Biochemist: The target is an RNA polymerase sigma-70 factor from Mucilaginibacter: MIKPDTYSDRELLIALHCGDKKAFEALYFRYFAPLSSYAFKKLQDEYVVTELVQDVFVDIWKKRETLDTDGEVAGLLYAMMRNKALHELRARIIQSKHIEEFTQLHKNDTADVLTDGLYARQMEEKMLQAVNRLSPQCKNAFTLSRYEHLSYKEIAEKMSISVNTVEKHIGKALQHLRQEFQEYHLPVIILLGLMELAIQK

The starting antibody Fv, numbered sequentially along each chain, is: VH: QVQLKQSGPGLVQPGGSLSITCTVSGFSLTDYGVHWVRQSPGKGLEWLGVIRSDGKTDYNTPFTSRLSINKDNSKSQVFFKMNSLQSNDTAIYYCARSVFEKMPAFDYWGQGTLVTVSA VL: DIQMTQSPVILSVSPGERVSFSCRASQSIKKPLHWYQQRTNGSPRLLIKYADILESGIPSRFSGSGSGTDFTLSINSVESEDIADYYCQQSSSLPLTFGAGTKLELK

Where do they meet?

Structural biologist: Near the target's N-terminus. Heavy CDR-H3 lies against target residues including Tyr7, Leu12, Ala15 and Asp20, while the light chain meets Arg10, Glu11 and Ile14. All structures and outcomes here are computed, and none has been checked by experiment.

Biochemist: Round one is heavy F100E. What happens?

Structural biologist: The phenylalanine nestles among target Tyr7, Glu11, Leu12, Ala15, Asp20 and Ala23. With glutamate, predicted binding is far weaker, and no reliable pose emerges. It probably trades nonpolar packing for a negative charge beside two acids. The starting design stays.

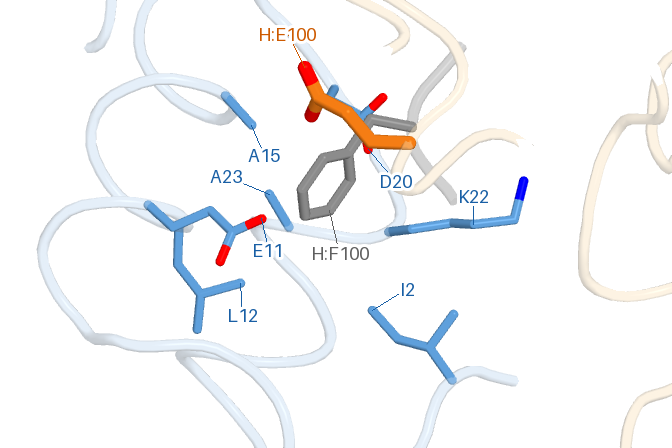
Heavy F100E near target Leu12, Ala15 and Asp20, with the old side chain gray, the new one orange and target residues blue. Here and below, any dashes link polar atoms that lie close in one sampled model; a bond that most other predictions lack is treated as absent in the text.

Biochemist: What about heavy V99I/M103G?

Structural biologist: Heavy Val99 touches target Ile2 and Tyr7, and heavy Met103 touches Ile14 and Cys18. The pair is predicted to boost binding, giving the best design so far. Ile99 keeps both contacts and adds a backbone hydrogen bond to target Lys22. Gly103 only grazes target Cys18, which light Pro32 now meets, while light Asp52 comes near the like-charged target Asp70. The loop may settle better, but neither edit can be credited alone.

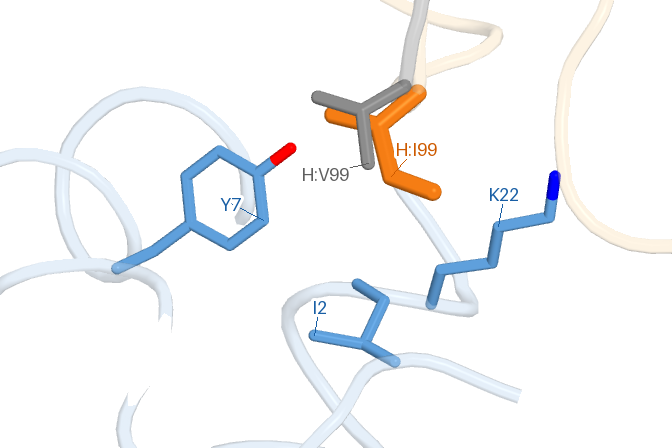
Heavy V99I beside target Ile2, Tyr7 and Lys22.

Biochemist: On that background, heavy E101G/light Y50F?

Structural biologist: Heavy Glu101 hydrogen-bonds through its backbone to target Asp20, and light Tyr50 rests against target Glu11 and Ile14. The variant is a far poorer predicted binder, without a dependable pose, and is dropped. Glycine may loosen the loop, or the tyrosine hydroxyl may matter.

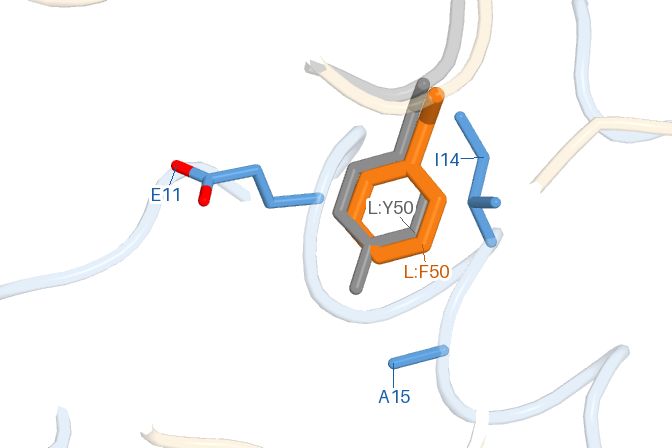
Light Y50F beside target Glu11, Ile14 and Ala15.

Biochemist: How does heavy K56S fare?

Structural biologist: This CDR-H2 lysine has no persistent target contact. The edit is predicted to be about neutral and is not kept. The pose shifts, but serine finds no lasting partner either, which may explain the indifference.

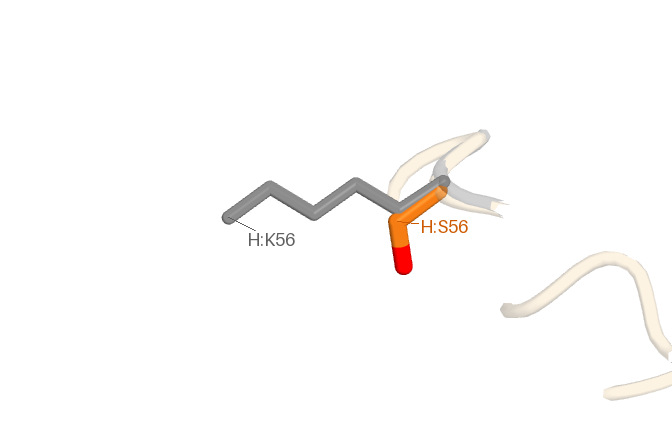
Heavy K56S, with no target residue close enough to draw.

Biochemist: And heavy I99T/light P32F?

Structural biologist: Heavy Ile99 contacts target Ile2, Tyr7 and Lys22, and light Pro32 contacts target Cys18. Together the edits are predicted to diminish binding, so both are discarded. In a shifted pose, Phe32 reaches Ile14 and Cys18. Thr99 touches Tyr7 and makes a backbone hydrogen bond to it, but loses Ile2 and Lys22, while heavy Lys102 loses target Gly19. The small polar threonine may suit this patch poorly, or the new ring may displace the binder.

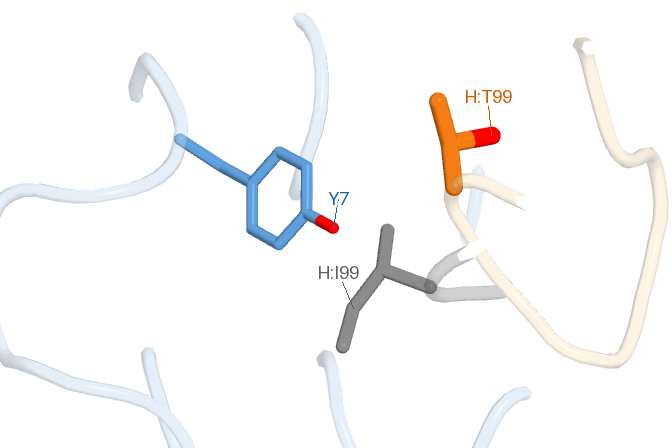
Heavy I99T beside target Tyr7.

Biochemist: What does light I53E do?

Structural biologist: This CDR-L2 isoleucine leans on target Arg10 and Glu11. Replacing it is predicted to be strongly deleterious, leaving no trustworthy pose, so isoleucine stays. Glutamate could in principle pair with Arg10, but lost packing and repulsion from Glu11 plausibly outweigh that.

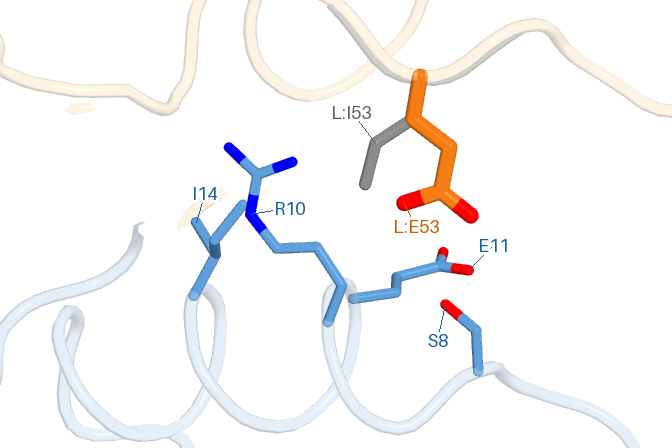
Light I53E near target Arg10, Glu11 and Ile14.

Biochemist: Round seven is heavy A105F. What changes?

Structural biologist: The alanine, in CDR-H3, makes no consistent contact with the target. Predicted binding is stronger with phenylalanine, and this becomes the best design so far. The ring reaches target Tyr7, apparently adding enough packing to offset heavy Phe100 losing touch with target Glu11.

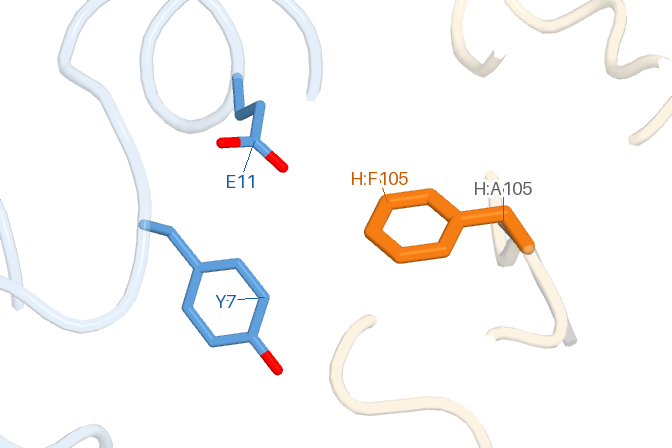
Heavy A105F beside target Tyr7 and Glu11.

Biochemist: What about heavy K102R/G103Y?

Structural biologist: Heavy Lys102 lies along target Cys18, Gly19 and Asp20, with a backbone hydrogen bond to Asp20, while heavy Gly103 brushes Cys18. Predicted binding is much weaker, with no convincing placement, and neither edit is kept. The added bulk may crowd this turn of the target, though either edit could be responsible.

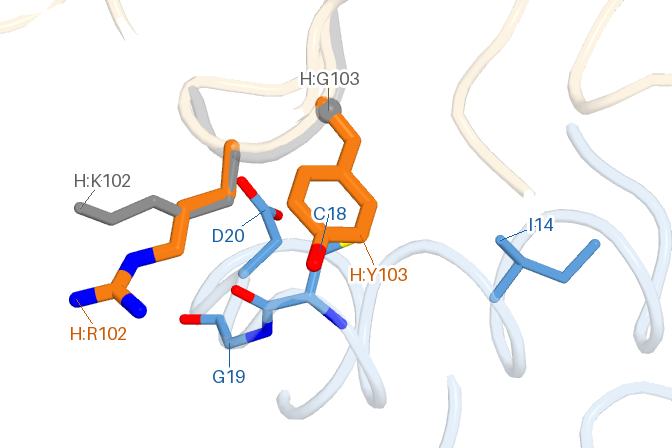
Heavy K102R/G103Y near target Ile14, Cys18, Gly19 and Asp20.

Biochemist: And heavy F100L/K102T?

Structural biologist: Heavy Phe100 now sits among target Ile2, Leu12, Ala15, Asp20 and Ala23, and heavy Lys102 still follows Cys18 through Asp20. This is a far poorer predicted binder, with no reliable pose, so it is set aside. Leucine may underfill the ring's space, or the short, branched threonine may fit the turn badly.

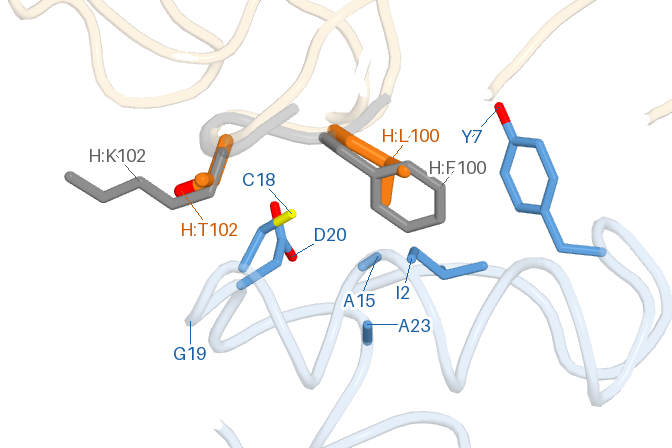
Heavy F100L/K102T near target Ala15, Cys18, Asp20 and Ala23.

Biochemist: How does heavy E101L compare?

Structural biologist: The glutamate's contact is its backbone hydrogen bond to target Asp20. Leucine is predicted to diminish binding and is not carried forward. That bond survives, but the one from heavy Ile99 to target Lys22 disappears. The glutamate side chain may therefore help position the loop, perhaps through attraction to Lys22.

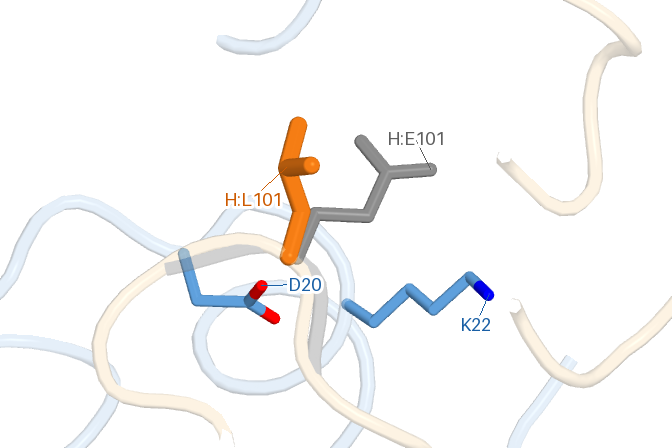
Heavy E101L beside target Asp20 and Lys22.

Biochemist: What happens with light E55Q?

Structural biologist: This CDR-L2 glutamate has no stable partner on the target. Predicted binding is essentially unchanged, and glutamate stays. Glutamine has no partner either, suggesting that this charge matters little to the interface.

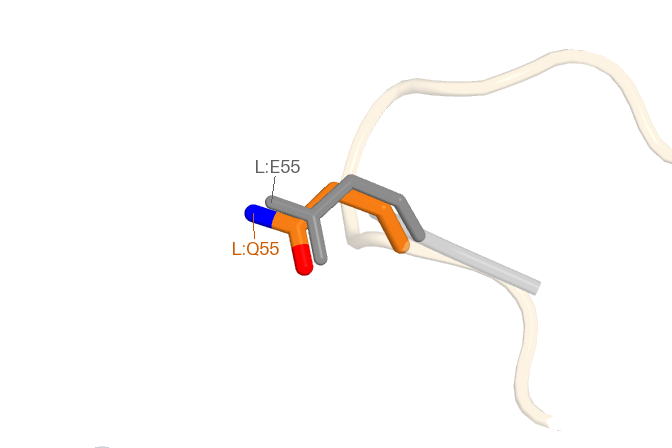
Light E55Q, with no target residue close enough to draw.

Biochemist: And light K30N?

Structural biologist: The lysine, in CDR-L1, rests against target His17. The edit is predicted to be beneficial and joins the best design so far. Asparagine keeps that contact and hydrogen-bonds to target Thr69, while light Lys31 gains packing against target Ile14. The shorter amide seems well matched to this polar edge.

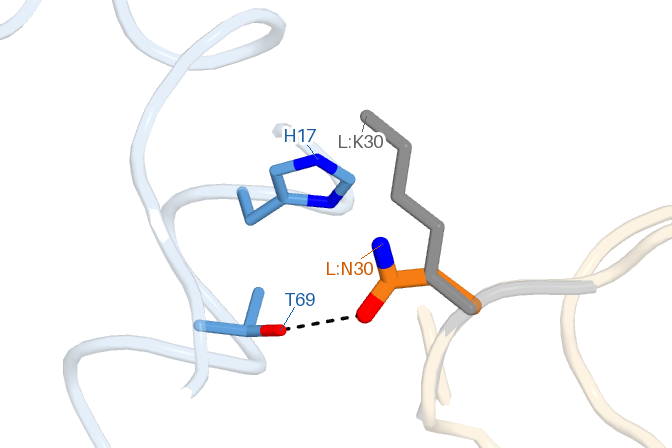
Light K30N beside target His17 and Thr69.

Biochemist: What about heavy F105N/light D52H?

Structural biologist: Heavy Phe105 now only skims target Tyr7 and Glu11. Light Asp52 forms a salt bridge with target Arg10 but also lies near target Asp70. The pair gives a poorer predicted binder and is dropped. Asn105 just grazes Glu11 and His52 just grazes Arg10, although heavy Phe100 regains Glu11. Losing the salt bridge, the ring or both probably costs more than easing the repulsion gains.

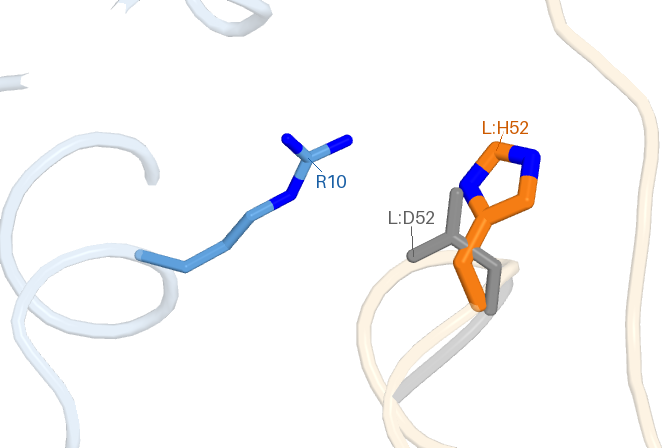
Light D52H beside target Arg10.

Biochemist: How does heavy I99W fare?

Structural biologist: The isoleucine touches target Ile2 and Tyr7, with its backbone bonded to Lys22. Tryptophan makes a better predicted binder and is kept. It preserves those interactions and also lies against Lys22. Heavy Tyr32, Phe100 and Glu101 gain contacts with target Ile2, Glu11 and Lys22, respectively, while heavy Ser53 loses its hydrogen bond to Lys22. The broad indole probably fills this patch more completely.

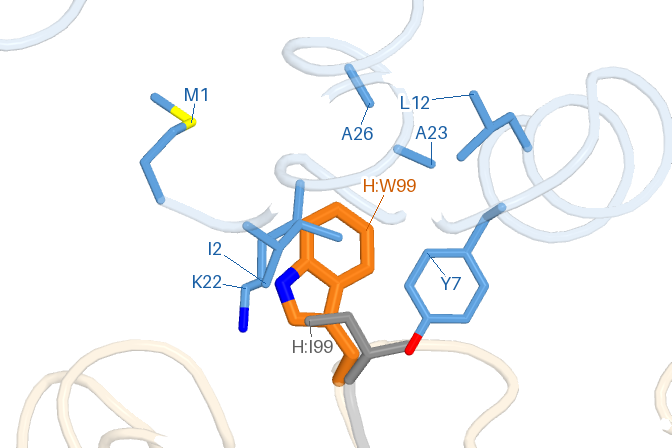
Heavy I99W among target Ile2, Tyr7, Leu12 and Lys22.

Biochemist: Which design is best overall?

Structural biologist: The one carrying heavy V99W/M103G/A105F and light K30N. Its predicted binding is far stronger than the starting design's, with a confidently modelled interface: VH: QVQLKQSGPGLVQPGGSLSITCTVSGFSLTDYGVHWVRQSPGKGLEWLGVIRSDGKTDYNTPFTSRLSINKDNSKSQVFFKMNSLQSNDTAIYYCARSWFEKGPFFDYWGQGTLVTVSA VL: DIQMTQSPVILSVSPGERVSFSCRASQSINKPLHWYQQRTNGSPRLLIKYADILESGIPSRFSGSGSGTDFTLSINSVESEDIADYYCQQSSSLPLTFGAGTKLELK

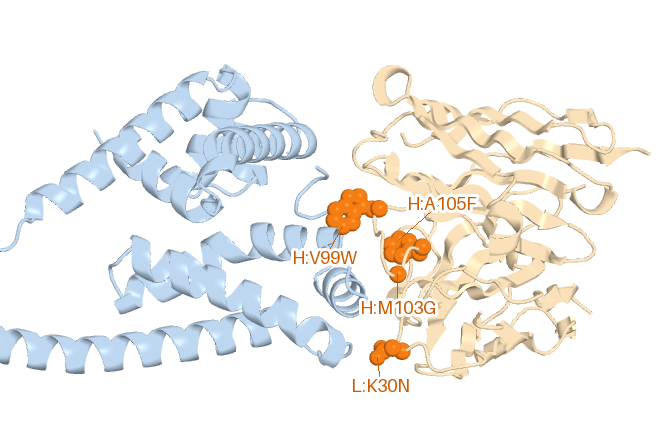
The final complex, with the target pale blue, the binder pale orange and side chains that differ from the start as orange spheres.

Biochemist: So what does this target want from a binder?

Structural biologist: The predictions favor an aromatic heavy CDR-H3: Trp99 against target Ile2, Tyr7 and Lys22, Phe100 over Leu12, Ala15 and Ala23, and Phe105 beside Tyr7. They favor keeping heavy Glu101 and Lys102, whose backbones hold target Asp20, next to a small residue at heavy 103, although positions 102 and 103 change only in paired edits.

On the light chain, they favor Asn30 for its hydrogen bond to target Thr69 and nonpolar Ile53 against Arg10. The best model also retains light Tyr50 over target Ile14, and salt bridges from light Lys49 and Asp52 to target Glu11 and Arg10, respectively. They disfavor glutamate at heavy 100 or light 53 and leucine at heavy 101. Less certainly, they argue against shrinking heavy 99 or 100, or adding bulk beside target Cys18.